A binder for this site on GrpE, a protein from an unclassified Candidatus Micrarchaeota archaeon, faces a mixed chemical surface. Helices, strands and loops place acidic and basic side chains beside small hydrophobic patches, and any polar group that becomes buried needs a partner to replace the water it loses.

Target sequence: MKREEGEEGKKREKNERERQRIKRKKNGSELALNRGGLEDMDKGKETAQEAKKAEASEKPQEEKFAELTEKYLRLAAEFDNYKKRIEKEKGMLVRIGEEKAVSALLPVLDDLEGAREAVKEENARKGIEMLKQKVWGVLQKEGLVKVRSEGKFDENLHEAVMSEKGEEEGKITKVILEGYAFRGKVIRHAKVCVSKKEGGN

Starting nanobody (VHH) sequence: QVQLVESGGGLVQPGGSLRLSCAASGFTFSKYMMNWYRQVPGQGLEWVTSIIKDVDPYYADSVKGRFTVSRDNPKSTVSLQMNSLKPEDTGVYYCMANNSKNYGDDHWGQGTQVTVSS

Predicted starting complex, target first:
Amino acid sequence: MKREEGEEGKKREKNERERQRIKRKKNGSELALNRGGLEDMDKGKETAQEAKKAEASEKPQEEKFAELTEKYLRLAAEFDNYKKRIEKEKGMLVRIGEEKAVSALLPVLDDLEGAREAVKEENARKGIEMLKQKVWGVLQKEGLVKVRSEGKFDENLHEAVMSEKGEEEGKITKVILEGYAFRGKVIRHAKVCVSKKEGGN
Amino acid sequence: QVQLVESGGGLVQPGGSLRLSCAASGFTFSKYMMNWYRQVPGQGLEWVTSIIKDVDPYYADSVKGRFTVSRDNPKSTVSLQMNSLKPEDTGVYYCMANNSKNYGDDHWGQGTQVTVSS
Repeated sequence: MKREEGEEGKKREKNERERQRIKRKKNGSELALNRGGLEDMDKGKETAQEAKKAEASEKPQEEKFAELTEKYLRLAAEFDNYKKRIEKEKGMLVRIGEEKAVSALLPVLDDLEGAREAVKEENARKGIEMLKQKVWGVLQKEGLVKVRSEGKFDENLHEAVMSEKGEEEGKITKVILEGYAFRGKVIRHAKVCVSKKEGGN
Repeated sequence: QVQLVESGGGLVQPGGSLRLSCAASGFTFSKYMMNWYRQVPGQGLEWVTSIIKDVDPYYADSVKGRFTVSRDNPKSTVSLQMNSLKPEDTGVYYCMANNSKNYGDDHWGQGTQVTVSS
């Protein structure tokens, strides 16, 4: 509560505020005055001294408490904002780590295809194919997809590593190495061959 | 100066629909991949869907068939149509933009609240 009237003050300032409080708090002071006759004057002096001590103690203490309360509320609000920011940043960092881990697995996917092609024994090849499909299925379920491997070259998805003659400029003609995106980020550009309109080597 | 502003969140009953929109400014929109993520109460940040240009949207398993992402490059907006909403879809939905050439330059919006409850 920020009703600070009459809570501050030196004796001179208190006298000025006492006159103002009398104008503003007529009922309370008048009721206490009426009830408190002569007995209240003697207890009034002790009560005035105790009220003065309590008032002086309460005013510095109340001002410190109000100041501490305001600082606490500001700190609590700042801490809540910091917690929200940290939770968001933690999610972003976890995402970056997951991207790097999946990126590190892409050569394993490439090697599984190579191994499948190299193995001639039917049971072993079938086993490698099943492993490849399982690994792909797990990663695809987590958000791994192949980037587009046809149509126009797009520098955000592809890296042109060769070119050849063609009717259109910048069309993908062959995929040399598959590209991948993970949860909306391209973690490896596809390495592609693109056509060149002028055609000469 | 990059800014992403999500809108369209609100309260909806299970089975209802909402359409979220994300308005982008401060970068060349057509060069960025656009994404929706959500912060679900008690869980971390969850990927929802991505659209790499206009061609190949893809989705988390939990939303496949119910959510559709689209983008409008001339208006620099990406939208998320959410149908057949479930209480599990409750969360703060964030729009995110990134450019594949720069791993550290993800741009995030402030989020819009979606609440699905009876």

All structures and binding effects described here are computed predictions, not measurements. Residues are numbered sequentially along each chain, not by an antibody scheme. Each step edits the incumbent, the best nanobody so far, and is compared with it.

Step 1, Asp106Gln, is predicted to impair binding severely. In CDR3, Asp106 forms salt bridges with target Arg95 and Lys185, whereas the glutamine variant cannot be placed reliably on the target. A neutral amide probably cannot compensate for these neighbouring positive charges.

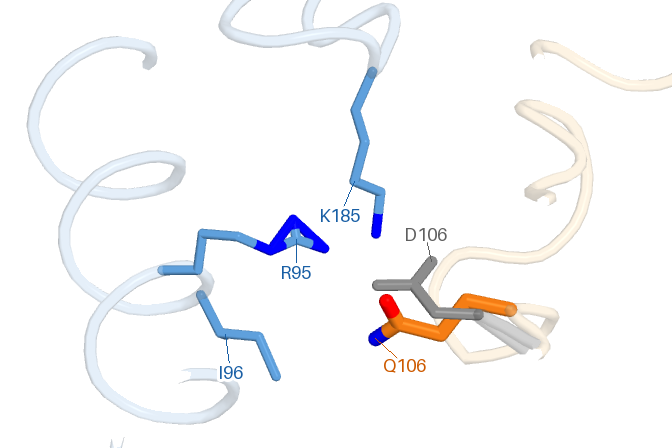
Asp106Gln near target Arg95 and Lys185, with the old side chain gray, the new one orange and target residues blue. Throughout, dashed lines are the polar contacts of just the one model drawn; the description keeps to bonds found in a majority of the models.

In step 2, Asn99Arg/Lys101Arg, predicted affinity rises, and the pair is carried forward. Binder position 99 gives up a marginal contact with target Asn156, while position 101 trades a salt bridge to target Glu155 for glancing contacts with Lys185 and Val186. The benefit may be indirect, since binder Ser100 gains a backbone hydrogen bond to target Lys185 and binder Tyr103 now packs against that lysine.

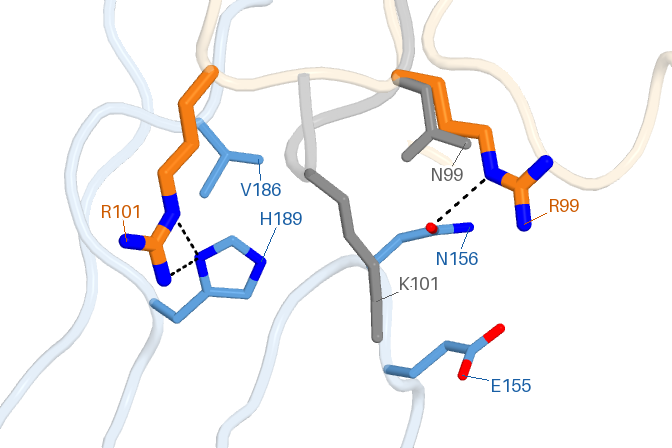
Asn99Arg/Lys101Arg with target Glu155, Asn156, Val186 and His189.

Step 3, Lys53Gln/Arg101Tyr, is strongly disfavored by the calculation. It removes the salt bridge from CDR2 Lys53 to target Asp154, replaces the lightly engaged Arg101, and yields no dependable model of the complex. Either edit could be responsible.

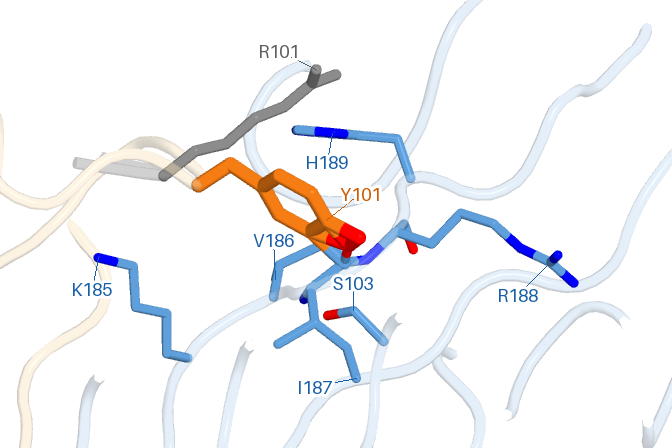
Arg101Tyr with target Lys185, Val186, Ile187 and His189.

Step 4, Met33Ile, is expected to enhance affinity and is retained. The CDR1 methionine only grazes target Gly184 and Val186, whereas isoleucine packs against Gly184. A compact, branched side chain may fit better where glycine leaves the backbone accessible, although the nanobody also shifts on the target.

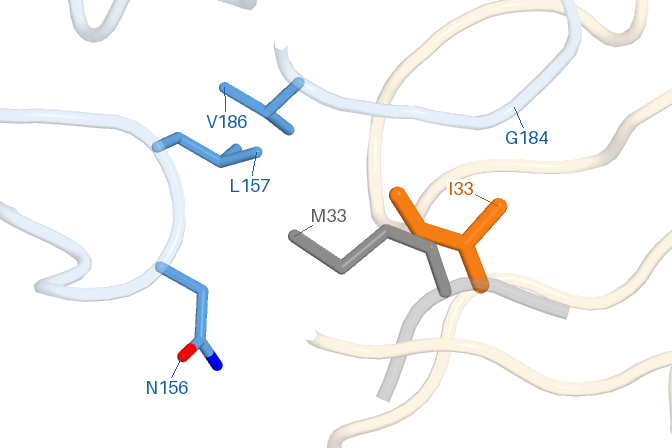
Met33Ile with target Leu157, Gly184 and Val186.

Step 5, Ser100Met/Asp106Glu, leaves predicted affinity about level and is not adopted. Binder Met100 reaches target Asn156, Leu157 and Val186, and its backbone hydrogen bond moves from target Lys185 to His189. Binder Glu106 keeps the salt bridge to target Arg95 but loses Lys185 and approaches the like-charged Glu99. Better packing and poorer electrostatics may cancel.

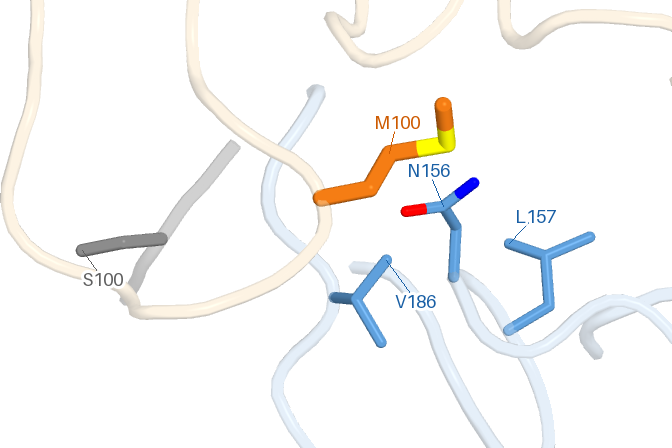
Ser100Met with target Asn156, Leu157 and Val186.

With Asn102Gln/Tyr103Phe in step 6, predicted affinity falls sharply. The incumbent's Tyr103 lies against target Met92, Arg95, Ile96, Glu99 and Lys185, hydrogen bonding to Glu99 and the Arg95 backbone. Phenylalanine touches only target Glu99 and Lys100. The missing hydroxyl is a plausible cause, but binder position 102 changes too, turning a faint contact with target Lys185 into a backbone hydrogen bond.

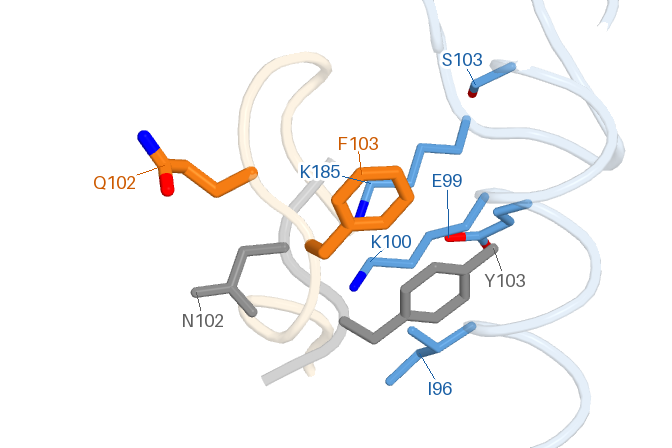
Asn102Gln/Tyr103Phe with target Ile96, Glu99, Lys100 and Lys185.

Step 7, Ser50Leu/Asp54Ser, is expected to reduce affinity greatly. In CDR2, leucine replaces the Ser50 hydrogen bond to the target Gly184 backbone with simple packing. Binder position 54 exchanges a salt bridge to target Arg148 for a hydrogen bond to Asp154. Binder Asp56 takes over that salt bridge, but the nanobody shifts and its Ile33 leaves Gly184, suggesting crowding at this loop.

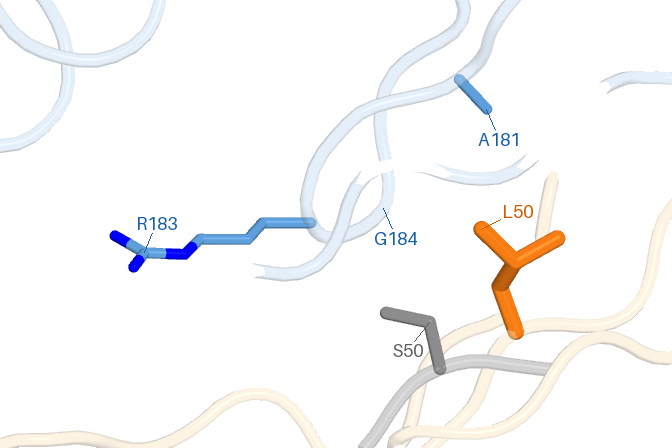
Ser50Leu with target Ala181, Arg183 and Gly184.

Step 8, Arg101Lys/Tyr103Gly, is predicted to impair binding. In the incumbent, Arg101 forms a salt bridge with target Glu99 and hydrogen bonds to target Ser103 and the Ile187 backbone. Neither new residue holds a stable contact, so these interactions vanish along with the tyrosine's packing on the target helix, which probably explains the decline.

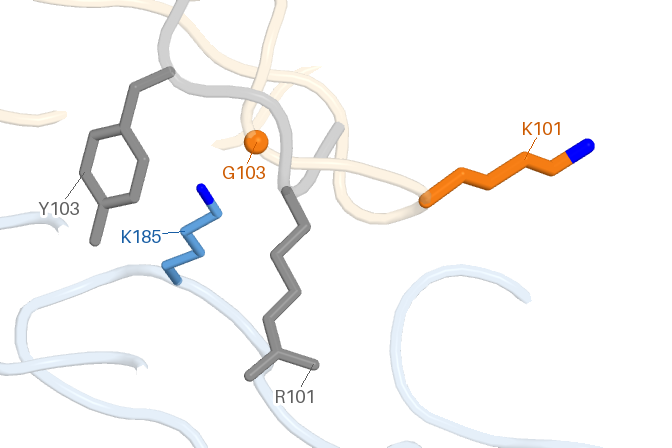
Arg101Lys/Tyr103Gly with target Lys185.

Step 9, Asn98Ala/Asp106Glu, is favored by the calculation and becomes the incumbent. Binder Ala98 forfeits a hydrogen bond to the target Gly184 backbone and merely brushes the loop. Unlike in step 5, Glu106 preserves the salt bridges to target Arg95 and Lys185. The small alanine may help accommodate the longer acid, but the contacts show no clear gain.

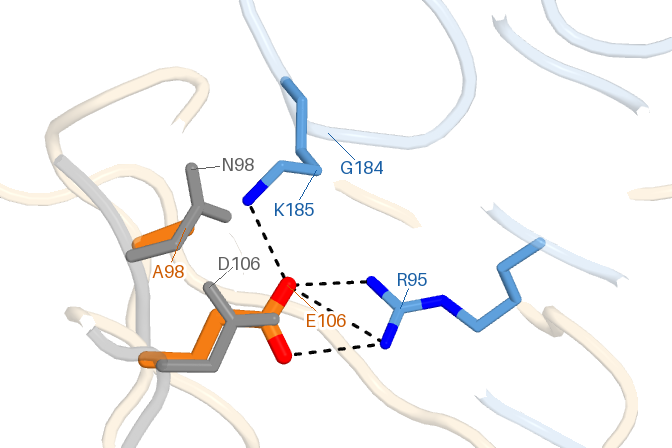
Asn98Ala/Asp106Glu with target Arg95, Gly184 and Lys185.

Step 10, Lys53Tyr/Ser100Met, is predicted to improve binding, and both edits are kept. Binder Lys53, by now without a stable partner, gives way to a tyrosine that hydrogen bonds to target Asp154. Met100 again covers target Asn156, Leu157 and Val186 and switches its backbone bond from Lys185 to His189. A flexible nonpolar chain plausibly suits this patch, and the pair prevails even though binder Arg101 loses its salt bridge to target Glu99.

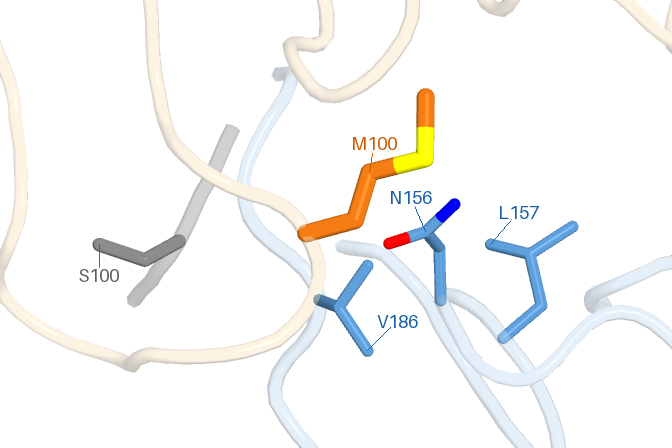
Ser100Met beside target Asn156, Leu157 and Val186.

In step 11, Asn35Ser/Arg101His, predicted affinity falls steeply. Serine in CDR1 seems too short to reproduce the Asn35 hydrogen bond to the target Gly184 backbone. Histidine keeps the bond that Arg101 now makes to the target Glu155 backbone and touches Asn156, but loses the His158 backbone bond and the packing on His189. Both edits may contribute.

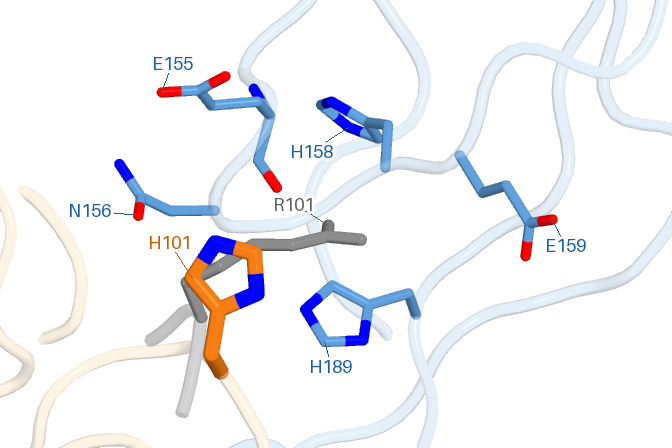
Arg101His with target Glu155, Asn156, His158 and His189.

Step 12, Lys31Asn/Pro57Leu, is essentially neutral in the calculation, so the incumbent stands. In CDR1, Asn31 turns a slight contact with target Asn156 into a hydrogen bond, while binder position 57 stays unengaged. Losses elsewhere, including the salt bridge from binder Asp61 to target Lys141, may offset the gain.

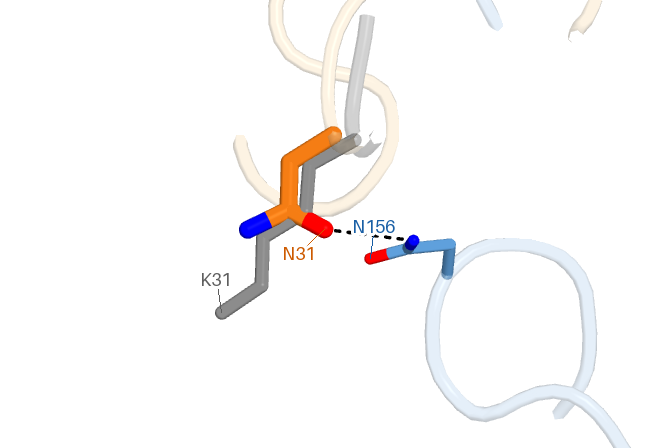
Lys31Asn with target Asn156.

After Asp54Leu/Tyr103Arg in step 13, predicted affinity is little changed, and the edits are set aside. Leucine gives up the salt bridge to target Arg148 but also removes a charge clash with Asp154. Binder Arg103 lacks the tyrosine's hydrogen bond to target Glu99, yet packs against target Glu99 and Ile187 and bonds to target Ser103 and Lys185. These may be roughly even trades.

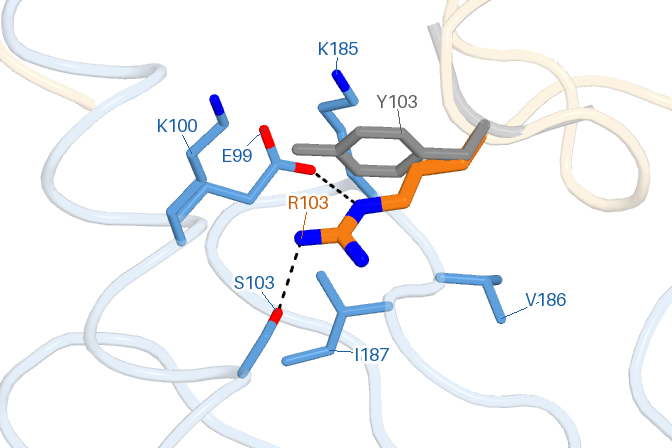
Tyr103Arg with target Glu99, Ser103, Lys185 and Ile187.

Step 14, Tyr53Phe, is expected to reduce affinity. Without its hydroxyl, the ring loses the hydrogen bond to target Asp154 and finds no lasting contact. This single edit suggests that the tyrosine's value lies in its polar tip, a good donor for a carboxylate.

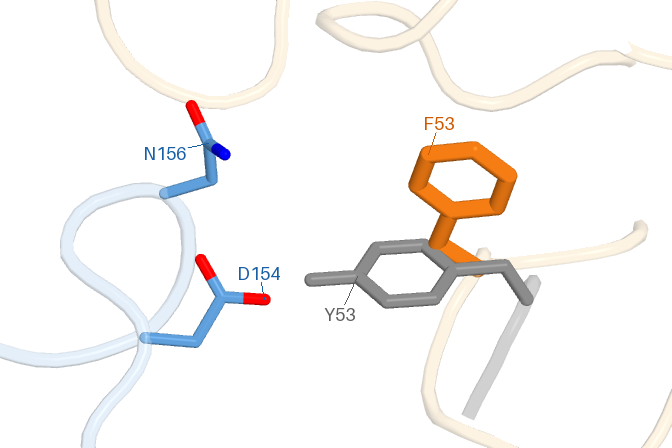
Tyr53Phe with target Asp154 and Asn156.

Step 15, Tyr58Leu/Tyr103His, is disfavored by the calculation. In CDR2, Tyr58 rests on target Gly143, Val145 and Arg183 and hydrogen bonds to the Arg183 and Gly184 backbones; leucine retains only Val145. Binder position 103 moves from target Glu99 and Lys185 to Val186 and Ile187. The lost backbone bonds are a likely cost, though the edits are not separated.

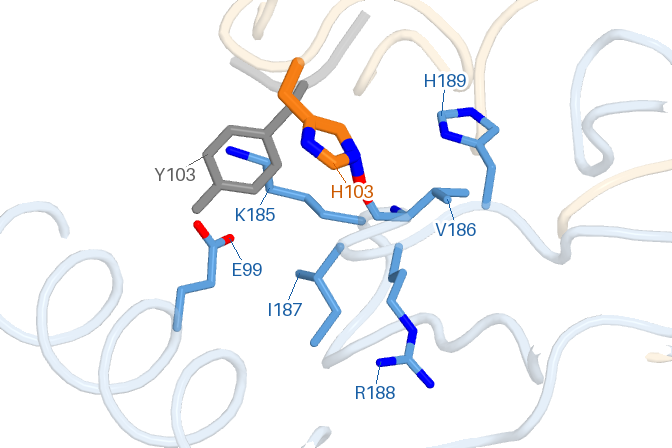
Tyr103His with target Glu99, Lys185, Val186 and Ile187.

Step 16, Arg101Ser/Glu106Leu, is predicted to impair binding drastically. It removes the arginine that bonds to the target Glu155 and His158 backbones and the acid that pairs with target Arg95 and Lys185, and no credible bound arrangement emerges. This agrees with step 1 on the need for an acid at binder position 106, though the arginine may also matter.

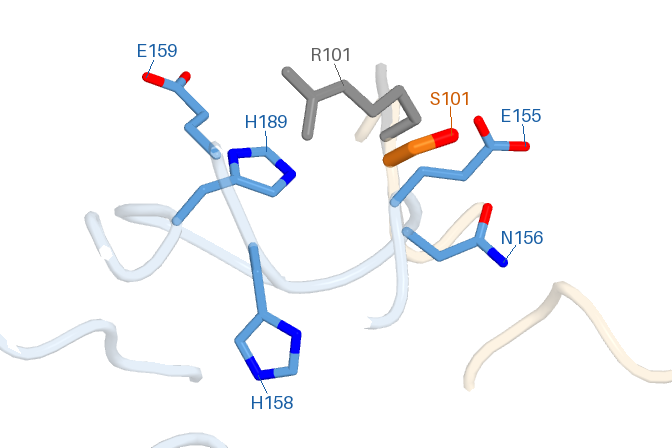
Arg101Ser with target Glu155, His158 and His189.

With Ser50Tyr/Tyr58Asn in step 17, predicted affinity falls by a wide margin. Binder Tyr50 packs against target Val145 and Gly184 but lacks serine's hydrogen bond, and Asn58 keeps only a faint contact with Val145. An aromatic ring at the new position apparently cannot replace the lost bonds to the target Arg183 and Gly184 backbones.

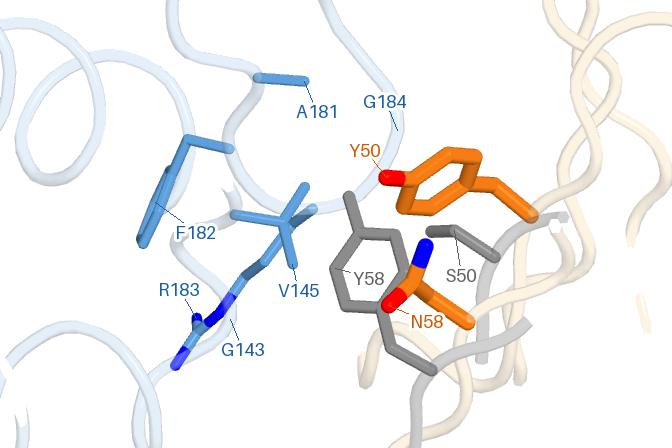
Ser50Tyr/Tyr58Asn with target Gly143, Val145, Arg183 and Gly184.

The best design overall is the incumbent from step 10, Met33Ile/Lys53Tyr/Asn98Ala/Asn99Arg/Ser100Met/Lys101Arg/Asp106Glu. Its interface is modelled with confidence, and it is predicted to bind far better than the starting nanobody.

Final sequence: QVQLVESGGGLVQPGGSLRLSCAASGFTFSKYIMNWYRQVPGQGLEWVTSIIYDVDPYYADSVKGRFTVSRDNPKSTVSLQMNSLKPEDTGVYYCMAARMRNYGDEHWGQGTQVTVSS

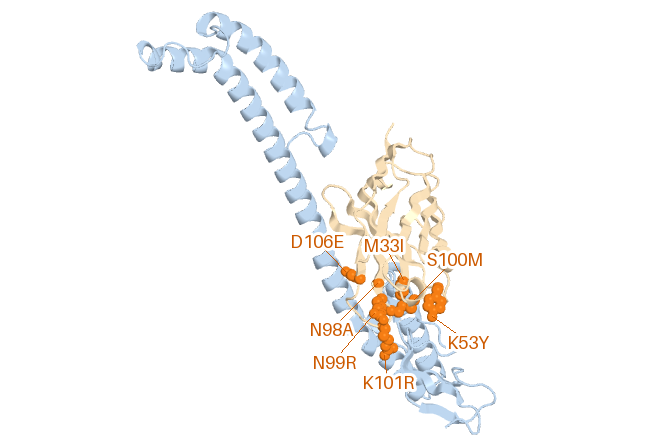
The final complex, with the target pale blue, the binder pale orange and side chains that differ from the start as orange spheres.

The predictions favor a binder that satisfies the backbone of target Arg183 and Gly184, using Asn35, Tyr37, a small Ser50 and an aromatic Tyr58 for hydrogen bonds, with compact Ile33 alongside. They also favor an acid at binder position 106 that reaches target Arg95 and Lys185 while staying clear of Glu99. Around this core, binder Tyr53 offers a hydroxyl to target Asp154, Met100 covers target Leu157 and Val186, and the long Arg101 reaches the target Glu155 and His158 backbones. Binder position 103 appears to suit a large side chain able to hydrogen bond, either tyrosine or possibly arginine, while framework Leu45, Trp47, Tyr94 and Trp108 supply packing that no step tests. The calculations argue against neutralizing position 106 or removing the Tyr53 hydroxyl and, on the weaker evidence of paired edits, against bulk at position 50, smaller residues at 35, 58 or 101, and phenylalanine or glycine at 103.